A helical binder at this site faced a mixed chemical problem: it had to lie against β-strands and neighboring loops in which nonpolar side chains sat among lysines and aspartates, covering the former while accommodating charges of both signs. The target was a cystatin domain-containing protein from Ancylostoma ceylanicum, and the binder was a 79-residue minibinder. All structures and binding effects described here were computed, not measured.

Target sequence: MKTLVVILALCGLAYATNCPNLSEITKEDIDNVNTVALVTVSHAKGNVYKLNYAKYFDVTKTPPPTEYEHSRTLTIECGNKLEDFDYILGCKTETIDCKFARRYDKLTPEEKKLLKIEQ

Starting binder: GPLFYRMPRWMRRRVKRMMLRRVRRRIRMLRRIRSILSRLKKRLEEENDEDAERVDEMIDIVMEMLPTALFMELRILEL

Backbone model:
């Protein structure tokens, strides 16, 4: 019993490294990431998603890339699920360590202000 | 372009709204197509139908078009 609990805890810790929060974006969330992008999402299989990049926002300390891959895959390691919709994706390390994924259509006026999206 | 900025303010607002309406209609159409194709893909996969791969290729085409339309919407909002 204790050995299994330790194994499950270690597996959970390894799995939780790429676990974007789906809740409303805060200033703290933006401060904790290096990239923030608008992406479209398509479910591939299991916990793997195909992403297509529309835009990087210039809202972090790291300047957005001038050249980048427009198509990437995202593996979510914590049971959170994305819909086939558009998201604001924030990552410390692009697609490897993502901290938030927020539905684009649910952005509040305050979130749009944080992202510098014209209203 | 340069003609847009020479317009009176009331005309620029009307042009902007028209452009937004058109791009938003395109986004809605692309989202609808993606939704239909996603449901079809799921059904074909449940039936072990090889055509699921062809539908996935169609989804990939839509997924290349949708980000461009979203980028255009953001650009028009800045006008």
């Amino acid at each position: 019993m204790k050995t299994l609990v330790v194994i499950l805890a270690l597996c959970g810790l390894a799995y939780a490294t790429n676990c974007p929060n789906l809740s409303e974006i805060t200033k703290e969330d933006i401060d904790n990431v290096n990239t923030v992008a608008l992406v479209t999402v398509s479910h591939a299989k299991g916990n793997v998603y195909k992403l297509n990049y529309a835009k990087y926002f210039d809202v972090t300390k790291t300047p957005p890339p001038t050249e980048y891959e427009h198509s990437r895959t995202l593996t979510i390691e914590c049971g959170n699920k994305l819909e086939d919709f558009d998201y604001i994706l924030g990552c410390k390390t692009e697609t490897i360590d993502c901290k938030f994924a927020r539905r684009y259509d649910k952005l509040t006026p305050e979130e749009k202000k944080l992202l510098k999206i014209e209203q | 372009g340069p003609l847009f900025y020479r317009m009176p303010r009331w005309m620029r607002r009307r042009v902007k709204r028209m452009m937004l309406r058109r791009v938003r209609r395109r986004i809605r159409m692309l989202r609808r197509i993606r939704s239909i194709l996603s449901r079809l893909k799921k059904r074909l996969e449940e039936e072990n139908d090889e055509d699921a791969e062809r539908v996935d290729e169609m989804i990939d085409i839509v997924m290349e078009m949708l980000p461009t339309a979203l980028f255009m919407e953001l650009r028009i909002l800045e006008l």

In the starting model, binder helix 2 addressed the target's D84 and D86, while helix 3 lay across the strands, with acidic residues paired to the target's K50 and K55. This design served as the current lead until a variant outranked it.

Trial 1, L77→I with E78→L, was predicted to be strongly deleterious. Binder L77 had only grazed target E118, but E78 had formed a salt bridge to target K55, which leucine could not supply. The variant had no reliable pose.

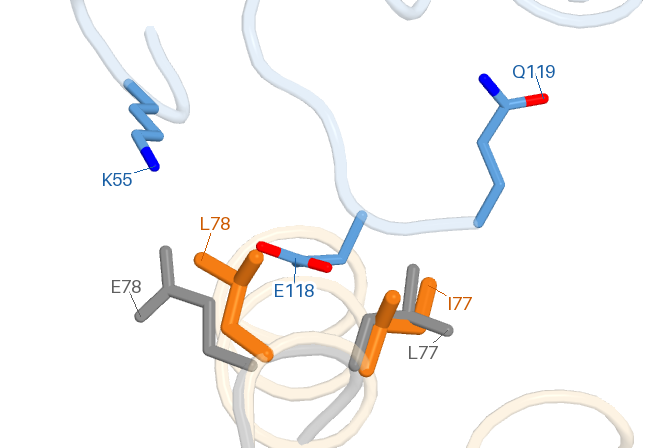
E78→L and L77→I overlaid on the earlier pose near target K55 and E118, with old side chains gray, new ones orange and target residues blue. Dashes in these pictures mark polar contacts in a single prediction; a bond that most other predictions lack is treated as absent in the text.

Trial 2 combined D60→F and E78→Y and was heavily disfavored by the calculation. Aromatic rings replaced carboxylates that had paired with target K50 and K55, perhaps explaining why the binder could not be placed with confidence.

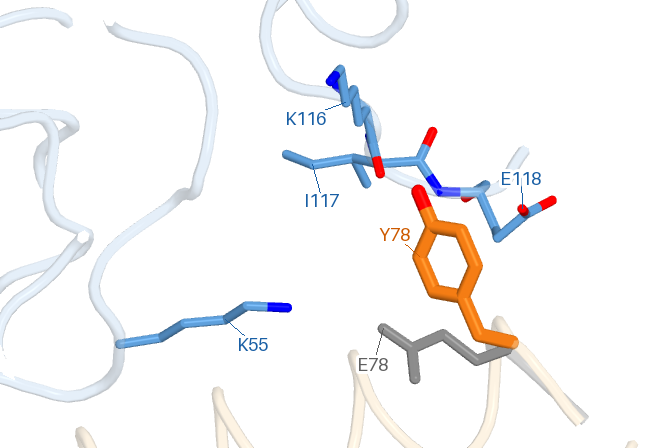
E78→Y overlaid on the earlier pose near target K55 and I117.

In trial 3, M63→L alone was expected to reduce affinity sharply. Methionine had rested on target T40, V41 and S42. Why another nonpolar residue left the docking uncertain was not evident from these contacts.

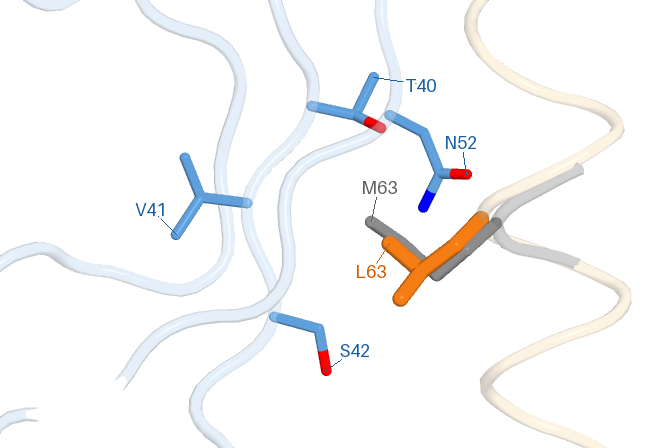
M63→L overlaid on the earlier pose near target T40, V41 and S42.

Trial 4, comprising R31→S, S38→A and P67→I, was predicted to be highly deleterious. It removed a salt bridge to target D86 and a hydrogen bond to D84, and enlarged the residue facing T40, N52 and A54. No credible complex emerged to separate these effects.

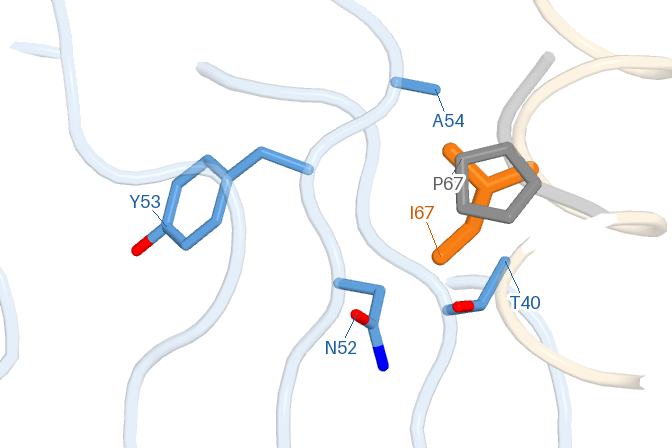
P67→I overlaid on the earlier pose near target T40, N52 and A54.

The calculation strongly disfavored trial 5, D60→N with L74→M. Asparagine lacked the charge that had engaged target K50, and a more flexible chain replaced the leucine lying against K55 and F57. Either might have caused the uncertain binding mode.

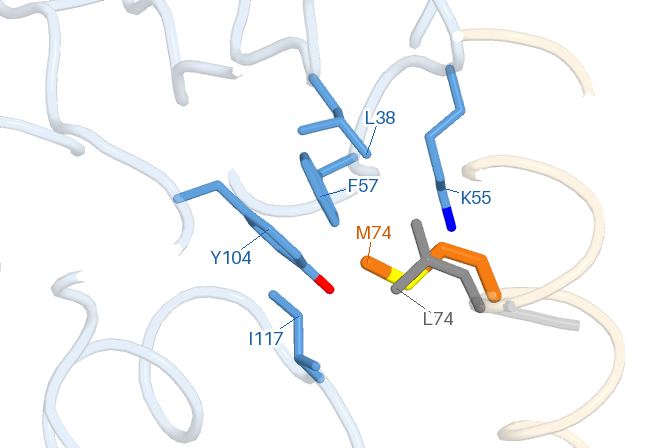
L74→M near target K55 and F57.

Trial 6 joined P67→D to L77→V and was expected to reduce affinity greatly, leaving no dependable pose. A carboxylate where proline had met target T40, N52 and A54 may have been costly to desolvate, though it was not tested alone.

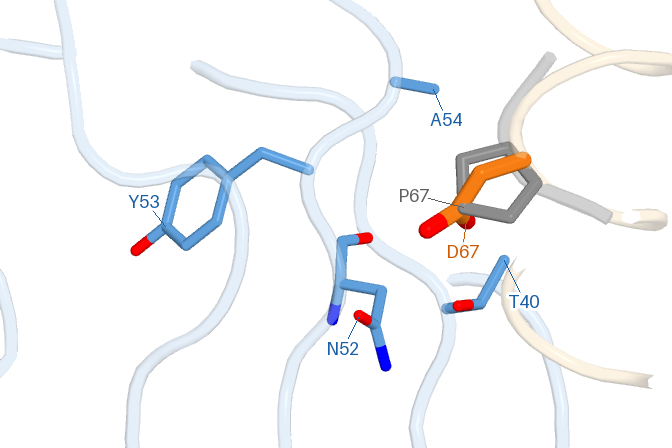
P67→D overlaid on the earlier pose near target T40, N52 and A54.

L70→T and L74→V, in trial 7, were predicted to be severely deleterious. The binder's leucines had covered target L38 and D86, and K55 and F57, respectively. Shorter, β-branched residues have less reach and suit helices poorly, possible reasons that docking was unresolved.

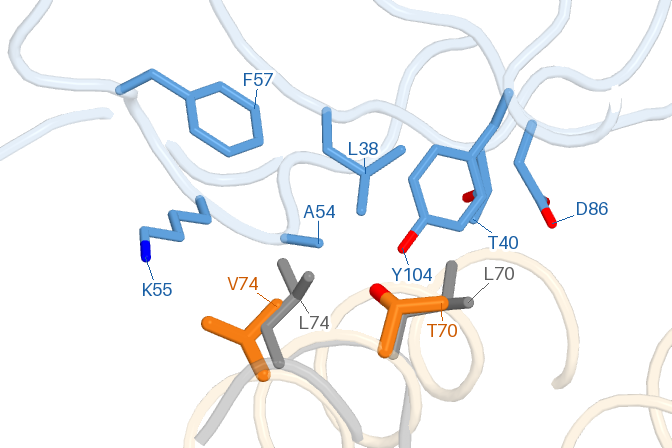
L70→T and L74→V overlaid on the earlier pose near target L38, K55 and F57.

Trial 8 introduced D56→E, L70→F and L77→N, and was strongly disfavored by the calculation. It lengthened an acid paired with target K50, put a ring where leucine had met L38, and made a peripheral position polar. Without a trustworthy model, no single cause could be assigned.

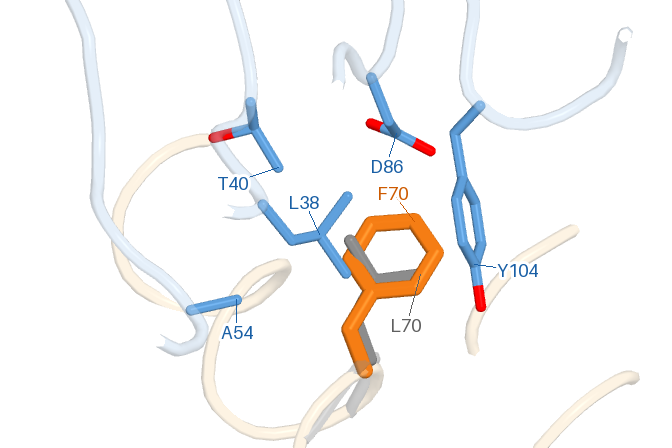
L70→F overlaid on the earlier pose near target L38 and D86.

In trial 9, E73→V was expected to reduce affinity substantially. The glutamate had merely brushed target Y104, so its contacts did not explain the loss of a well-defined pose.

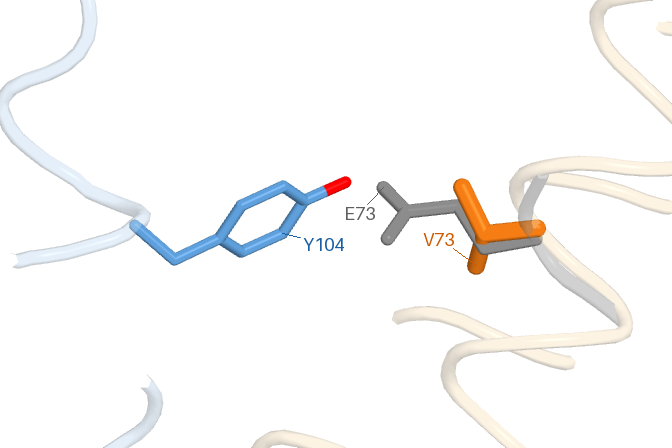
E73→V overlaid on the earlier pose near target Y104.

Trial 10, P67→A, was predicted to be strongly beneficial. Alanine retained proline's contacts with target N52 and A54 but not T40, and binder F71 gained contact with A54. Proline lacks the amide hydrogen needed for regular helical bonding, so alanine plausibly improved helix 3 while remaining small enough to sit close to the strands. This variant became the current lead.

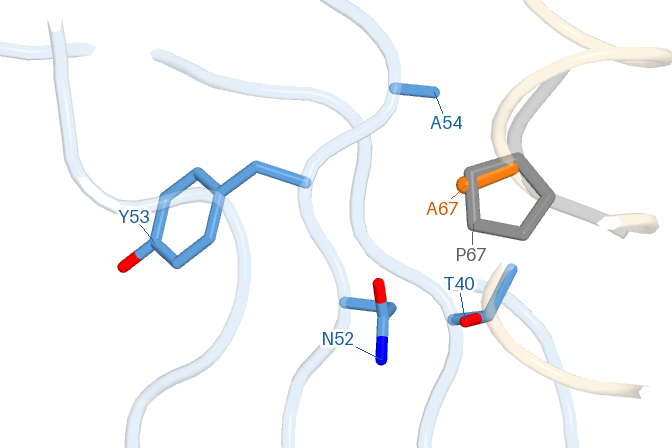
P67→A near target T40, N52 and A54.

Trial 11 added R34→K and F71→L and was favored by the calculation. Arginine had touched target F85 and paired with D86; lysine instead hydrogen-bonded to the backbone of V41 and D84 and lay against S42. Leucine kept phenylalanine's contact with target K55 but not A54, and binder M63 lost target T40. The new backbone bonds may have outweighed these losses, and both mutations were carried forward.

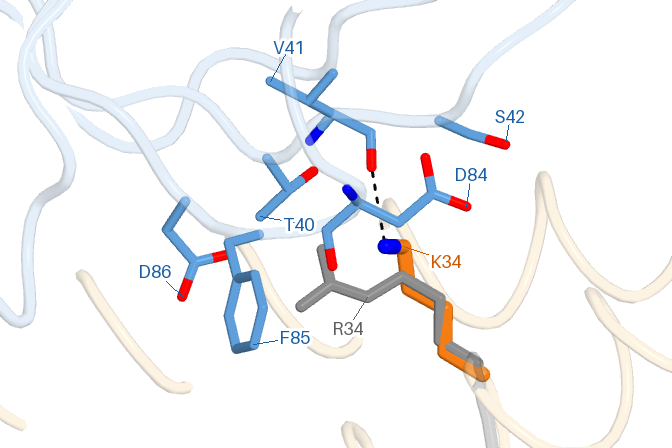
R34→K near target V41, S42, D84 and D86.

For trial 12, D60→W with E73→Y, the predicted effect was severely deleterious. Two acids became bulky aromatics, sacrificing a salt bridge to target K50, and the binder found no convincing placement.

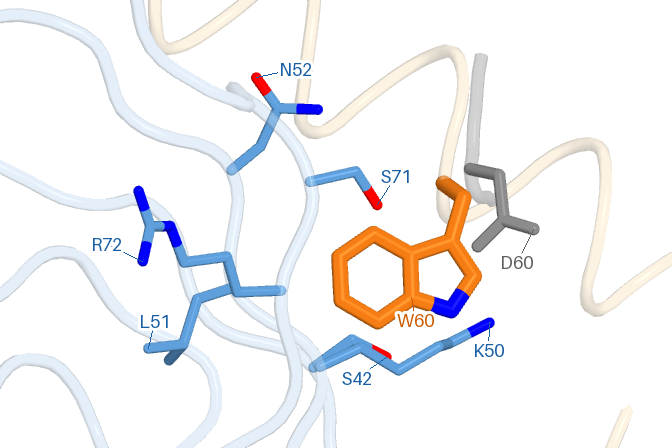
D60→W overlaid on the earlier pose near target K50 and N52.

Trial 13, with E64→K, L66→R and L71→I, was expected to reduce affinity sharply. Binder R66 kept the contact with target T40 and added salt bridges to D84 and D86, I71 touched A54 instead of K55, and K64 stayed peripheral. Binder K34 and M63 gained packing on target D84 and T40, respectively, but K34 lost its bond to V41, and M63 left K50 and L51. The added ion pairs apparently could not compensate for the rearrangement.

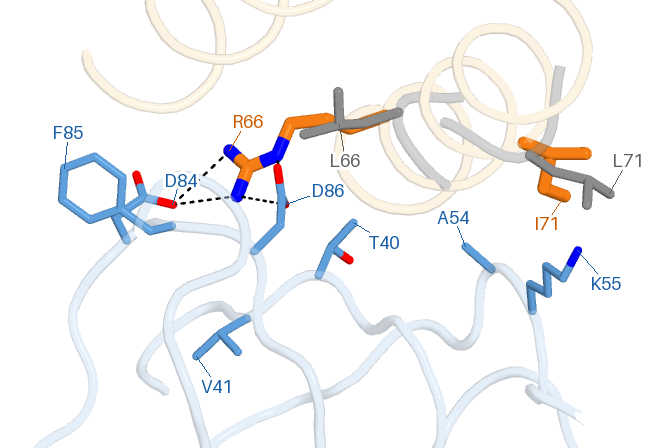
L66→R and L71→I near target T40, A54, D84 and D86.

Trial 14 combined K34→R, M63→L and L71→H and was expected to enhance affinity. The restored arginine bonded to the backbone of target V41 and F85, packed against D84 and F85, and regained the D86 salt bridge. Leucine gave up target L51 and N52 but gained packing and a backbone hydrogen bond with T40. Histidine exchanged contact with K55 for a bond to the A54 backbone, while binder D56 and D60 engaged target K50 more fully.

All three mutations entered the current lead, with none individually credited. The contrast with trial 3 suggested that the effect of leucine at binder position 63 depended on its surroundings.

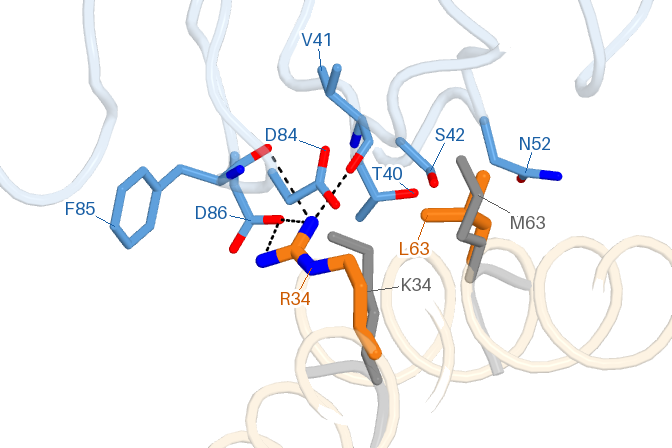
M63→L and K34→R near target T40, V41, F85 and D86.

In trial 15, K42→H was predicted to be neutral and was not retained. The binder's lysine had only skimmed target H43, and histidine made no persistent contact, so little seemed to be at stake.

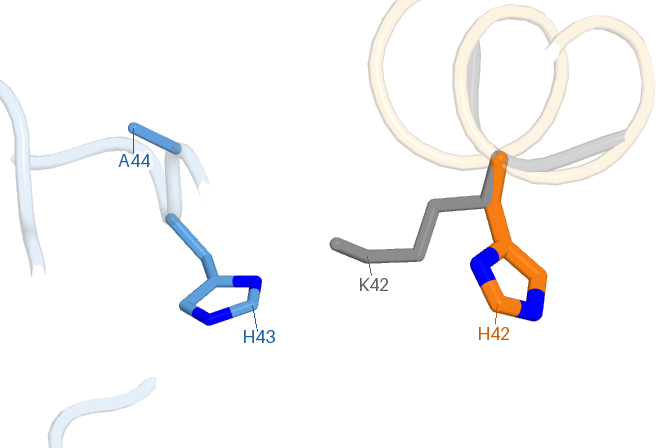
K42→H near target H43 and A44.

Trial 16, L63→M with H71→N, was disfavored by the calculation. Methionine preserved leucine's contacts and added target N52, and asparagine kept the A54 backbone bond. The cost may have arisen elsewhere: binder R34 no longer packed against target D84, and both D56 and D60 lost some contact with target K50.

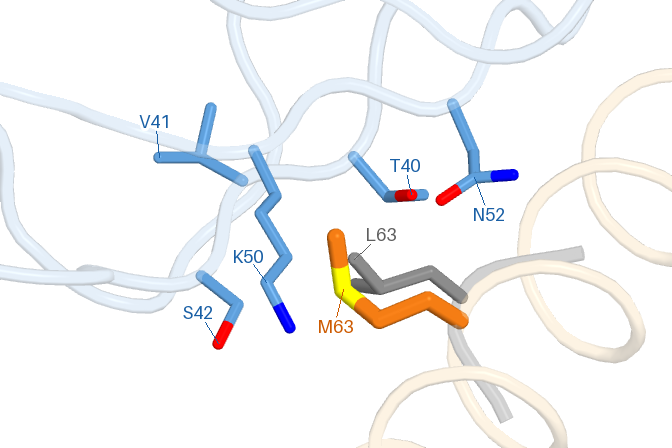
L63→M near target T40, S42, K50 and N52.

S38→D, in trial 17, was predicted to be strongly deleterious. The binder's serine had hydrogen-bonded to target D84, whereas aspartate set one negative charge beside another. Repulsion was the likely cause, and some contacts of helix 3 with target K50 and V41 disappeared as well.

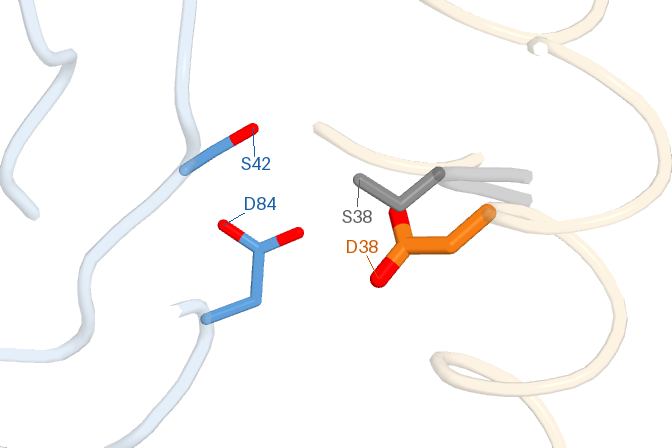
S38→D near target S42 and D84.

Trial 18 brought together D60→E, L63→Q and A67→V and was expected to reduce affinity greatly. Glutamate kept the salt bridge to target K50 but not the packing. Glutamine bonded to the V41 backbone yet packed only on T40, while valine added contacts with T40 and Y53. Binder R34 traded backbone bonds to target V41 and F85 for one to D84, and D56 lost its backbone bond to K50. A polar residue at 63 and extra bulk at 67 may together have shifted the helices.

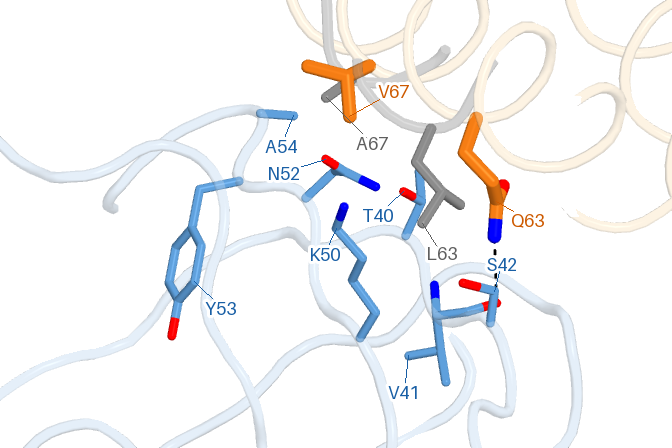
L63→Q and A67→V near target T40, V41, N52 and A54.

The best design was that of trial 14, which differed from the start by M63→L, P67→A and F71→H. It had a confidently modelled interface and was strongly favored over the starting binder by the calculation.

Final binder: GPLFYRMPRWMRRRVKRMMLRRVRRRIRMLRRIRSILSRLKKRLEEENDEDAERVDEMIDIVLEMLATALHMELRILEL

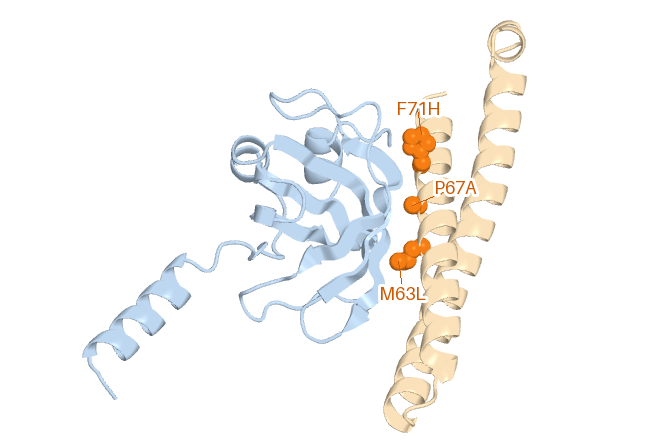
The final complex, with the target pale blue, the binder pale orange and side chains that differ from the start as orange spheres.

The predictions favored a nonpolar face on helix 3: L63 and L66 over target T40, L70 against L38, and L74 against K55, F57 and I117. The clearest gain came from small, helix-compatible alanine at binder position 67, facing target N52 and A54, with histidine at 71 later reaching the A54 backbone. Complementary polar groups framed this face: binder D56 and D60 for target K50, E78 for K55, R31 and R34 for D86, and a neutral hydrogen-bond donor, S38, for D84.

Among single mutations, the calculation argued against an acid at binder position 38, valine at 73, and leucine at 63 in the starting background. Evidence from combined mutations also cautioned against removing the acids at 60 and 78, resizing the leucines at 70 and 74, placing anything larger than alanine at 67, or making 63 or 66 polar, even when new contacts resulted.